Shaping a helical minibinder against a HicB family antitoxin

The surface covered by this binder has two parts: a helix with exposed nonpolar side chains flanked by acidic ones, and a neighbouring set of strands and loops where charged, aromatic and glycine residues mix. It belongs to a bacterial HicB family antitoxin from a type II toxin-antitoxin system.

Target sequence: MKNTMEIDGHRAIIQFDPDIDMFRGEFIGLNGGADFYARDVAGLRKEGAVSLKVFLEMCHEDGVEPRRSYSGRFNLRISPELHASAAAAAAAEGKSLNQWIASTLGAILL

Starting binder, 66 residues: DEDDEDASSSIRRFARRFRWLTRRLRRAREEFEASGGNGSDEELERFRIIAQIFRRFVARLRPRLQ

Folding the sequences together gives this model.
């Protein structure tokens, strides 16, 4: 994944925020959220570590798992034309529609 | 419904993020006050940034509160 940073074993997405002329970090995969802002890499690491520590301490106190869990199930609504095209592509590869979608997403994201 | 269970989890994660913001802001204020309140431009800047995060978070709520 591009434009990411790892802080204390947690990955964050880093984006420029033009409204305040700073970089914004947002941890991904948390059972909640923690953000941080800074003007340089050293600042991002420092602010990210503090923001993450506060989040983890809060989770510990509350007895909540800090990492979000995903079931792997979700609903998808697409046009009938896209549905037919996806089904045809899946059949051409000898896959179910679910298998084809999962492998296609994996190829794009991993 | 299946998306509403994810939405319920999303609401809970949103609430935890709000609680996290409150704690982060309190910590930044405590650090600033521990410095004597007049000696650290870096700590004041940190507090201002966290307040900005809070304002942006609250702005995401406004369409849902009408």
């Amino acid at each position: 994944m591009k434009n990411t940073m790892e802080i204390d074993g947690h990955r964050a997405i880093i984006q420029f925020d033009p409204d305040i002329d700073m970089f914004r970090g947002e941890f991904i995969g948390l059972n909640g959220g923690a953000d941080f802002y800074a003007r340089d890499v050293a600042g991002l690491r420092k602010e990210g570590a503090v923001s993450l520590k506060v989040f983890l301490e809060m989770c510990h106190e509350d007895g909540v798992e800090p990492r979000r869990s995903y079931s792997g199930r979700f609903n998808l609504r697409i046009s009938p034309e896209l549905h037919a095209s996806a089904a045809a592509a899946a059949a051409a590869e000898g896959k179910s529609l679910n298998q084809w979608i999962a492998s296609t997403l994996g190829a794009i994201l991993l | 419904d299946e998306d509403d269970e994810d939405a319920s989890s999303s609401i809970r994660r949103f609430a935890r993020r709000f609680r996290w913001l409150t704690r982060r802001l309190r910590r930044a204020r405590e650090e600033f006050e521990a410095s004597g309140g007049n000696g650290s431009d870096e700590e004041l800047e940190r507090f201002r940034i966290i307040a900005q995060i809070f304002r942006r978070f609250v702005a995401r709520l406004r369409p849902r509160l009408q």

All structures and changes in binding described here were predicted, and none was measured.

At the start, the binder's first helix laid W20 against the target helix and the adjoining strand, with arginines around it. Its second helix set I49 and I53 against target Y37. Each round mutated the best design so far, called the baseline. Mutations always refer to the binder, and target residues are labelled as such.

Round 1 combined R17→H and I53→V, and predicted affinity rose. The arginine had formed salt bridges with target E26 and D35, but sat near the positive target R24. Histidine hydrogen-bonded to target D35 without that repulsion, while valine kept the contact with target Y37. Relief of charge crowding may have helped, although neither mutation was tested alone. Both entered the baseline.

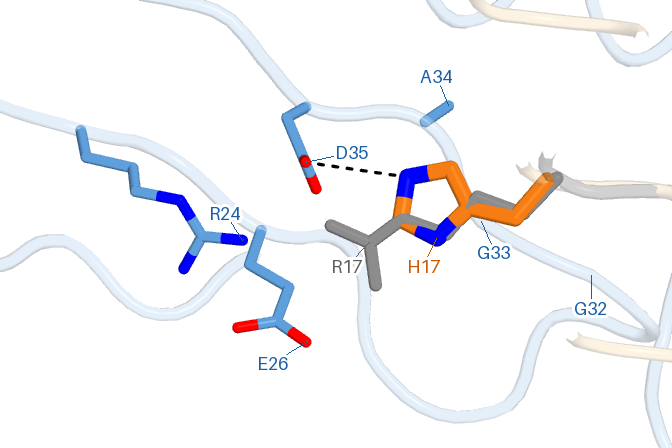
R17→H near target R24, E26 and D35, with the old side chain gray, the new one orange and target residues blue. In every panel, a dashed line is a polar contact in that particular model; the discussion ignores those that don't recur across predictions.

In round 2, H17→K made predicted binding weaker. Lysine replaced the hydrogen bond to target D35 with a salt bridge, but returned a positive charge to the neighbourhood of target R24. That repulsion plausibly outweighed the attraction, and histidine stayed.

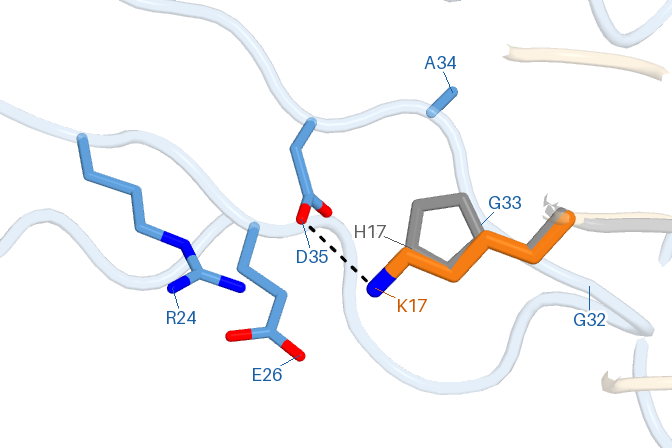
H17→K beside target R24, G33 and D35.

Round 3 tried D3→G, which left predicted affinity about level. This position in the binder's N-terminal loop lost its hydrogen bond to target N75, suggesting that the bond was worth little. The baseline was unchanged.

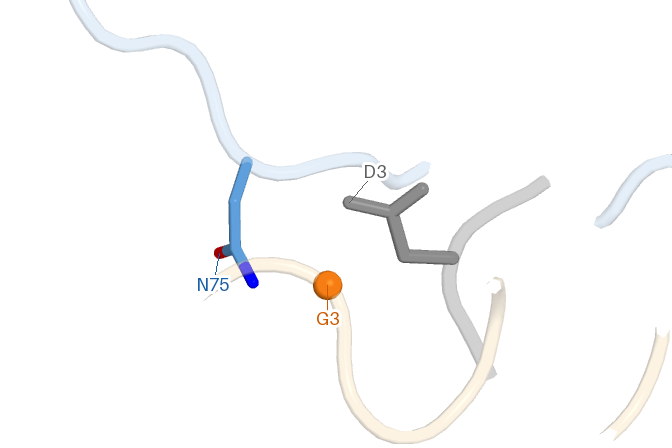
D3→G near target N75, with the old binder laid onto the new pose.

Round 4 paired D4→G with R23→S and scored below the baseline. In the loop, glycine gave up a contact with target Y70. On the first helix, R23 had lain across target V54 and M58 and paired with target E61, whereas serine only grazed the valine. The shortened helix residue seems the likelier cause, but the two effects were not separated.

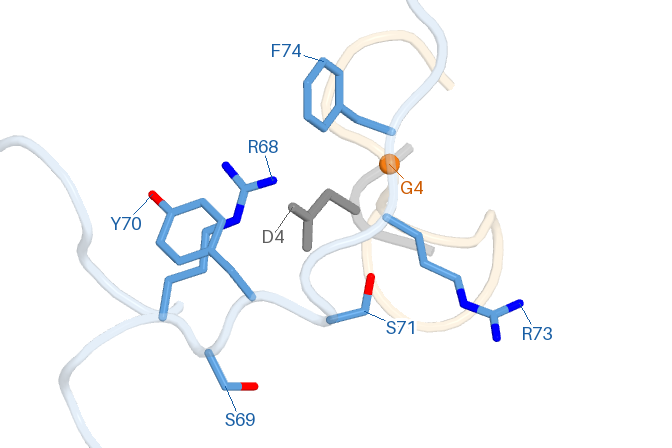
D4→G near target Y70, S71, R73 and F74.

D4→E, in round 5, was predicted to be tolerated, with no gain. The loop residue traded target Y70 for contacts with target R73 and F74, including a backbone hydrogen bond, and binder D3 found a salt bridge to target R68. The extra contacts apparently added little, and the mutation was not kept.

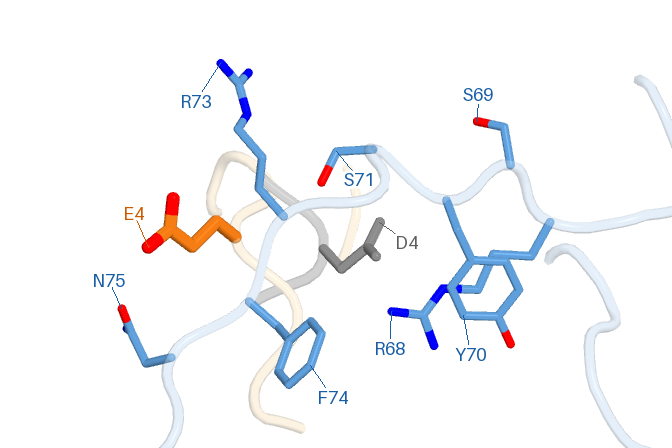
D4→E alongside target R68, Y70, R73 and F74.

Round 6 made W20→F, and the result was expected to be a stronger binder. Phenylalanine kept the packing against target A34, S51, V54, F55 and M58. It gave up contact with target G33 and D35, along with a hydrogen bond to the backbone of target S51. The smaller ring may fit this largely nonpolar site more comfortably. F20 was carried forward.

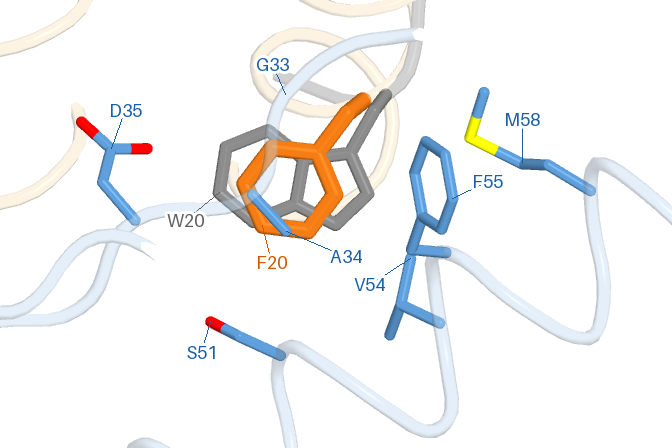
W20→F among target A34, S51, V54, F55 and M58.

Round 7 introduced V53→L, R56→M, P63→A and R64→A in the second helix, and together they were predicted to be advantageous. Leucine reached target D35 as well as Y37. R56 had formed salt bridges with target D17 and D19 while lying close to target R24; methionine lost those bridges but rested against that arginine without repelling it. Binder Q52 gained contacts with target D17 and Y37.

Positions 63 and 64 made no lasting contact before or after, though replacing proline with alanine generally steadies a helix. The credit could not be divided, and all four mutations joined the baseline.

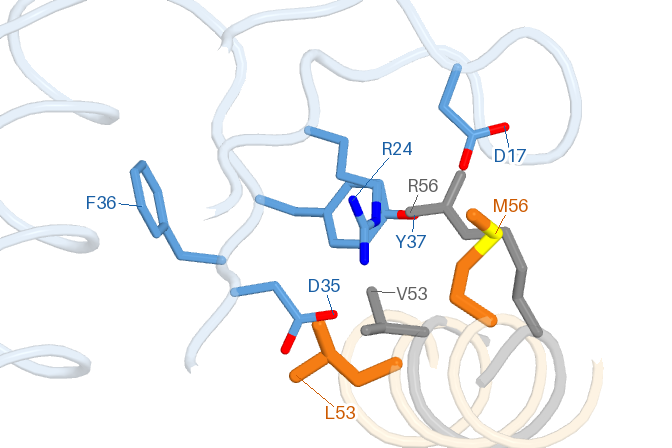
R56→M and V53→L near target D17, R24, D35 and Y37, with the old binder laid onto the new pose.

With D3→S and R27→Q in round 8, predicted binding stayed about the same. Neither the loop aspartate nor the first-helix arginine had engaged the target firmly, and their replacements only brushed it. Neither was adopted.

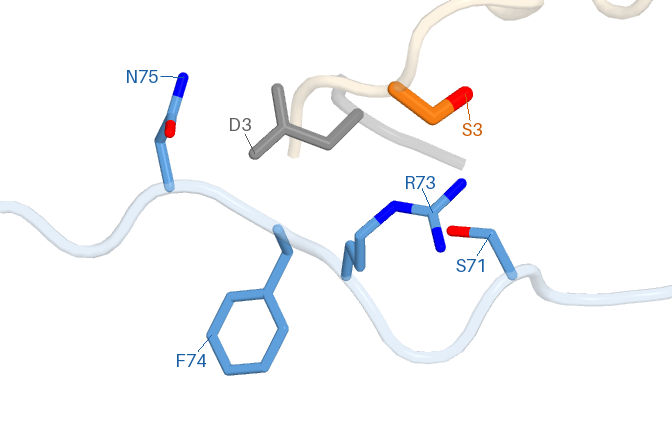
D3→S near target R73 and N75.

Round 9 brought R19→N and F20→G, and predicted affinity fell. Glycine removed the ring that had nestled against target A34, V54 and F55, and asparagine lost the salt bridges to target E61 and D62. Both were left scarcely touching target M58. Lost packing, lost charge pairing and glycine's low helix propensity could each have contributed.

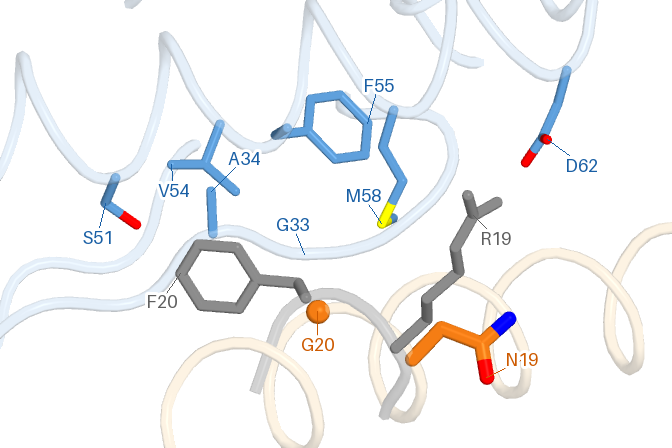
F20→G and R19→N facing target V54, F55, M58 and D62.

Round 10 combined D4→S, R16→Y, H17→F and M56→F, and scored far below the baseline. R16 had hydrogen-bonded to target N31, including its backbone; tyrosine turned instead to target F55, M58, C59 and D62. F17 could not hydrogen-bond to target D35, and binder R13 lost contact with target N31 and G32. F56 added a contact with target Y37, while position 4 stayed free. The pattern suggests a loosened hold on the glycine-containing target loop, without isolating a cause.

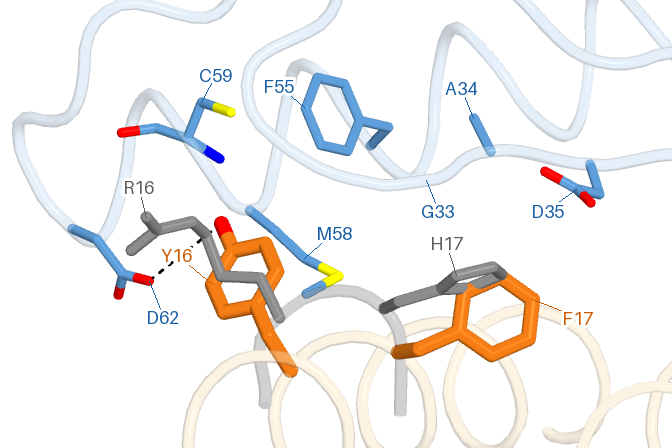
R16→Y and H17→F near target G33, D35, F55, M58 and D62.

In round 11, E5→D and F20→Y were predicted to be tolerated. Position 5 stayed off the interface. Tyrosine preserved the ring's packing and added hydrogen bonds to target S51 and the backbone of target D35, while binder R24 lost its links to target E47 and S51. These changes may have cancelled out, and the baseline stood.

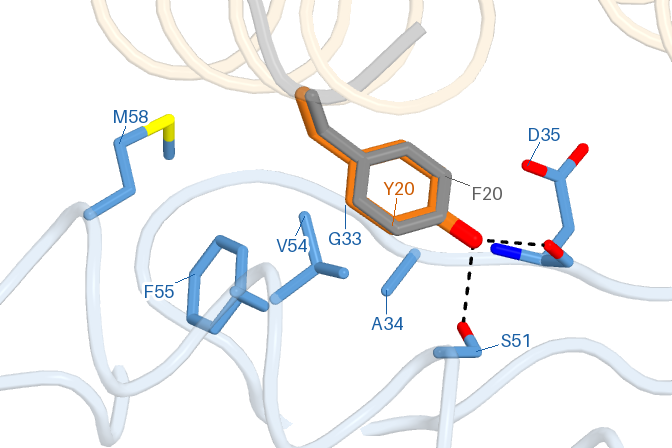
F20→Y among target D35, S51, V54 and F55.

Round 12 changed only L53→F, and predicted binding was much weaker. Both side chains touched target D35 and Y37, so the contacts do not explain the drop. One possibility is that a rigid aromatic ring is too bulky for the space over this strand.

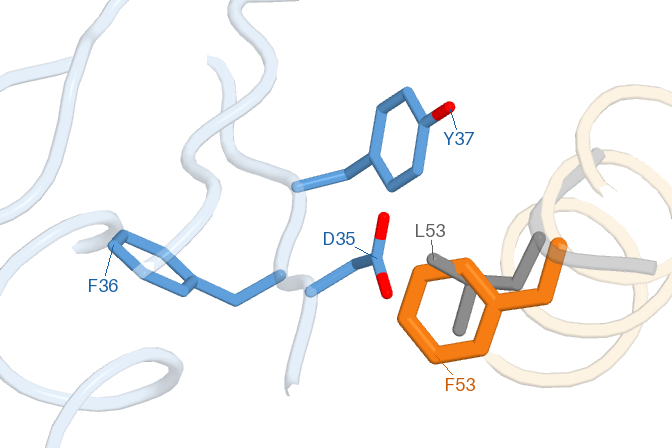
L53→F against target D35, F36 and Y37.

R24→N, in round 13, scored about level with the baseline. This first-helix arginine had made a salt bridge with target E47 and a hydrogen bond with target S51, and asparagine made neither. Such polar contacts may barely repay the cost of displacing water. The baseline kept its arginine.

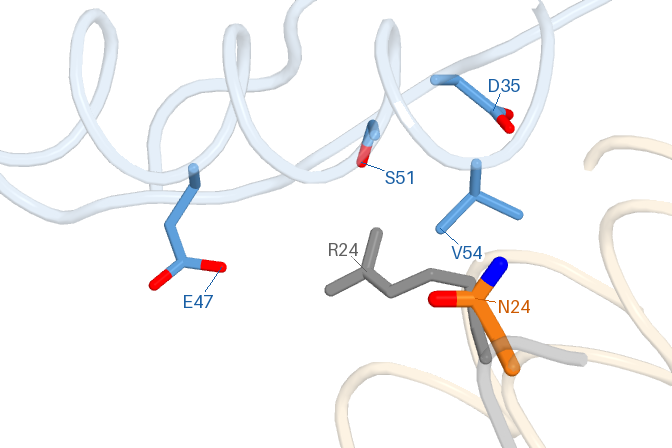
Binder R24→N near target E47, S51 and V54.

Round 14 made D3→N, R16→L, F20→H and E45→Y, a set predicted to be damaging. Leucine lost the hydrogen bonds to target N31. Histidine kept the ring's neighbours and bonded to target S51, but put a polar group in a mostly nonpolar site. On the second helix, Y45 exchanged a salt bridge with target R39 for packing on target M22 and R39. A new hydrogen bond from N3 to target N75 evidently did not make up the difference.

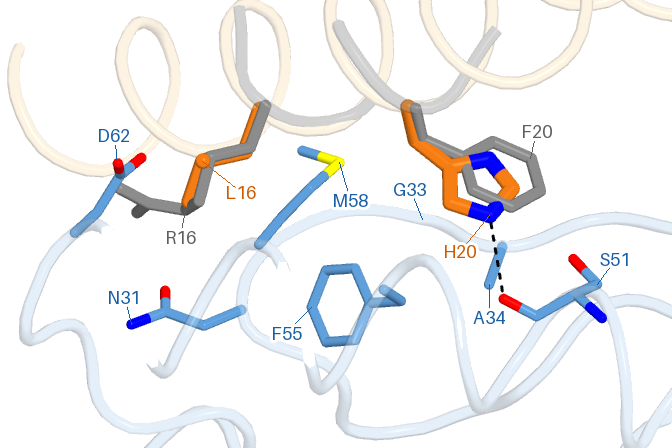
F20→H and R16→L near target N31, S51, F55 and M58.

Round 15 tested D4→L, H17→R, F20→Y and R23→K, and predicted affinity fell steeply. R17 again paired with target E26 and D35 at the price of approaching target R24. Lysine retained the partners of R23, Y20 gained hydrogen bonds but lost target M58, and L4 hardly reached the target. Round 2 makes the charge at position 17 a reasonable suspect, though it may not account for the whole loss.

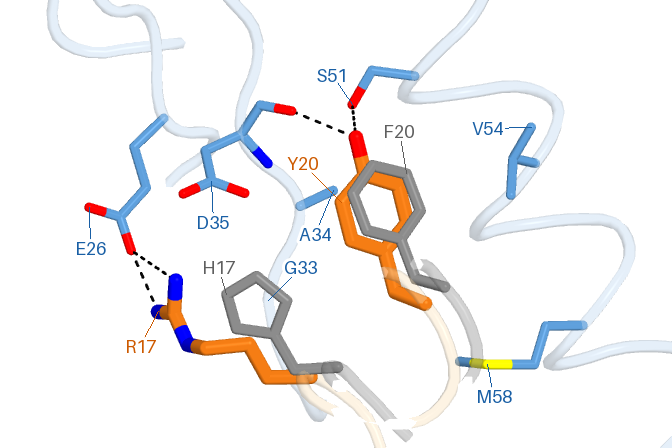
F20→Y and H17→R near target E26, D35, S51 and M58.

Round 16, with E5→A, H17→S, R23→Y and R60→D, gave a design expected to be a much weaker binder. Serine bonded to the backbone of target G33 instead of to target D35. Tyrosine kept target V54 but lost target M58 and E61. On the second helix, R60 had paired with target E26, close to target R24; aspartate made no stable contact, nor did position 5. Several interactions thus went at once, and their costs may have added up.

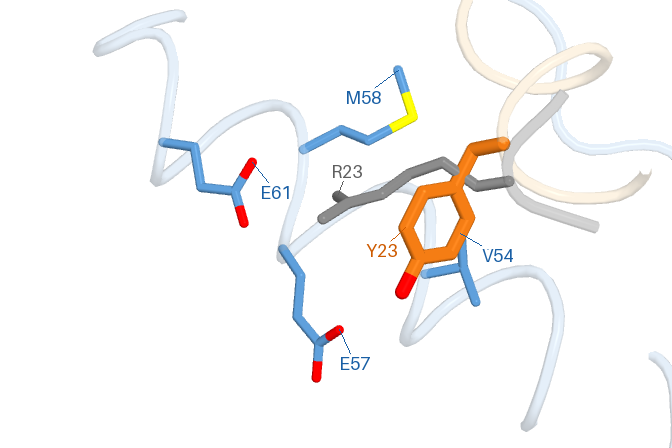
R23→Y facing target V54, E57, M58 and E61.

In round 17, R48→E, L53→V, M56→R and R60→E weakened predicted binding. Neither glutamate engaged the target, whereas R48 had touched target I20 and R60 had paired with target E26. Valine lost target D35, and R56 regained its salt bridges along with its closeness to target R24. Binder Q52 let go of target D17 and Y37. Undoing much of round 7 probably contributed, although the glutamates could also have mattered.

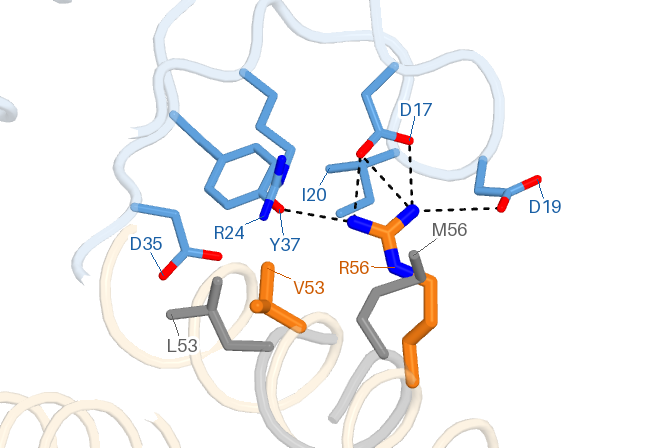
M56→R and L53→V near target D17, D19, R24 and Y37, with the old binder laid onto the new pose.

Round 18 combined D4→G, R23→S, R24→G and L53→V, and was predicted to be strongly damaging. The first helix lost its salt bridges to target E61 and E47 and much of position 23's packing. Valine still touched target D35 and Y37, though binder Q52 lost the latter, and G4 only skimmed the surface. Since asparagine had been tolerated at position 24, the likelier costs were serine at 23, glycine within a helix and the smaller residue at 53.

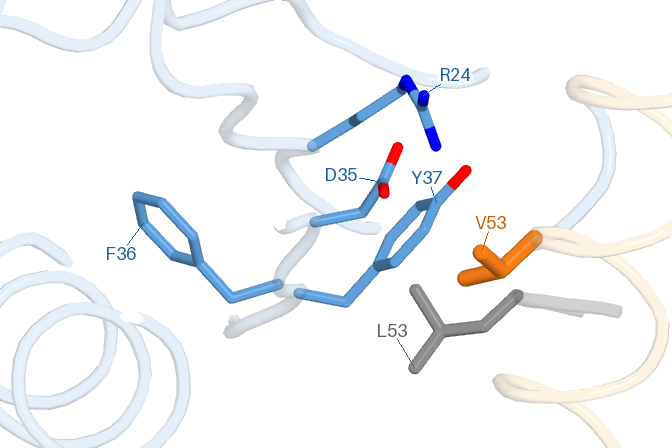
L53→V near target R24, D35 and Y37.

The best design was therefore the baseline set in round 7, carrying R17→H, W20→F, I53→L (by way of valine), R56→M, P63→A and R64→A. Its predicted binding was far stronger than that of the starting design, and its interface was modelled with confidence.

Final binder: DEDDEDASSSIRRFARHFRFLTRRLRRAREEFEASGGNGSDEELERFRIIAQLFRMFVARLRAALQ

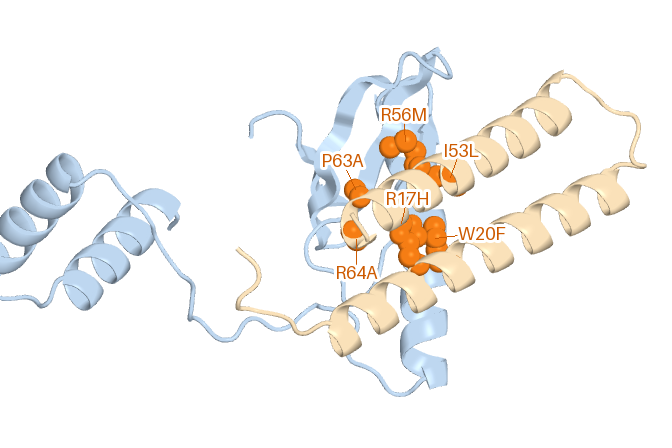
The final complex, with the target pale blue, the binder pale orange and side chains that differ from the start as orange spheres.

For this target, the predictions favor a six-membered aromatic ring at binder position 20, seated against target A34, V54, F55 and M58. Phenylalanine scored above tryptophan, and tyrosine was tolerated. They also favor histidine at 17, hydrogen-bonded to target D35, and flexible nonpolar side chains over the strands: leucine at 53 and methionine at 56. Arginines at 16, 19 and 23 appear worth keeping, since they lie on target M58 while reaching target N31, E61 or D62. The support for these arginines and for the leucine and methionine pair comes mainly from combined mutations.

The predictions disfavor phenylalanine at 53, lysine at 17, and probably arginine at 17 or 56, where it approaches target R24. Sets that cut the first helix's contact residues down to glycine or serine also scored below the baseline. The N-terminal loop and the polar contacts of binder R24 seemed to matter little, so the models point to snug packing and compatible neighbouring charges ahead of extra salt bridges.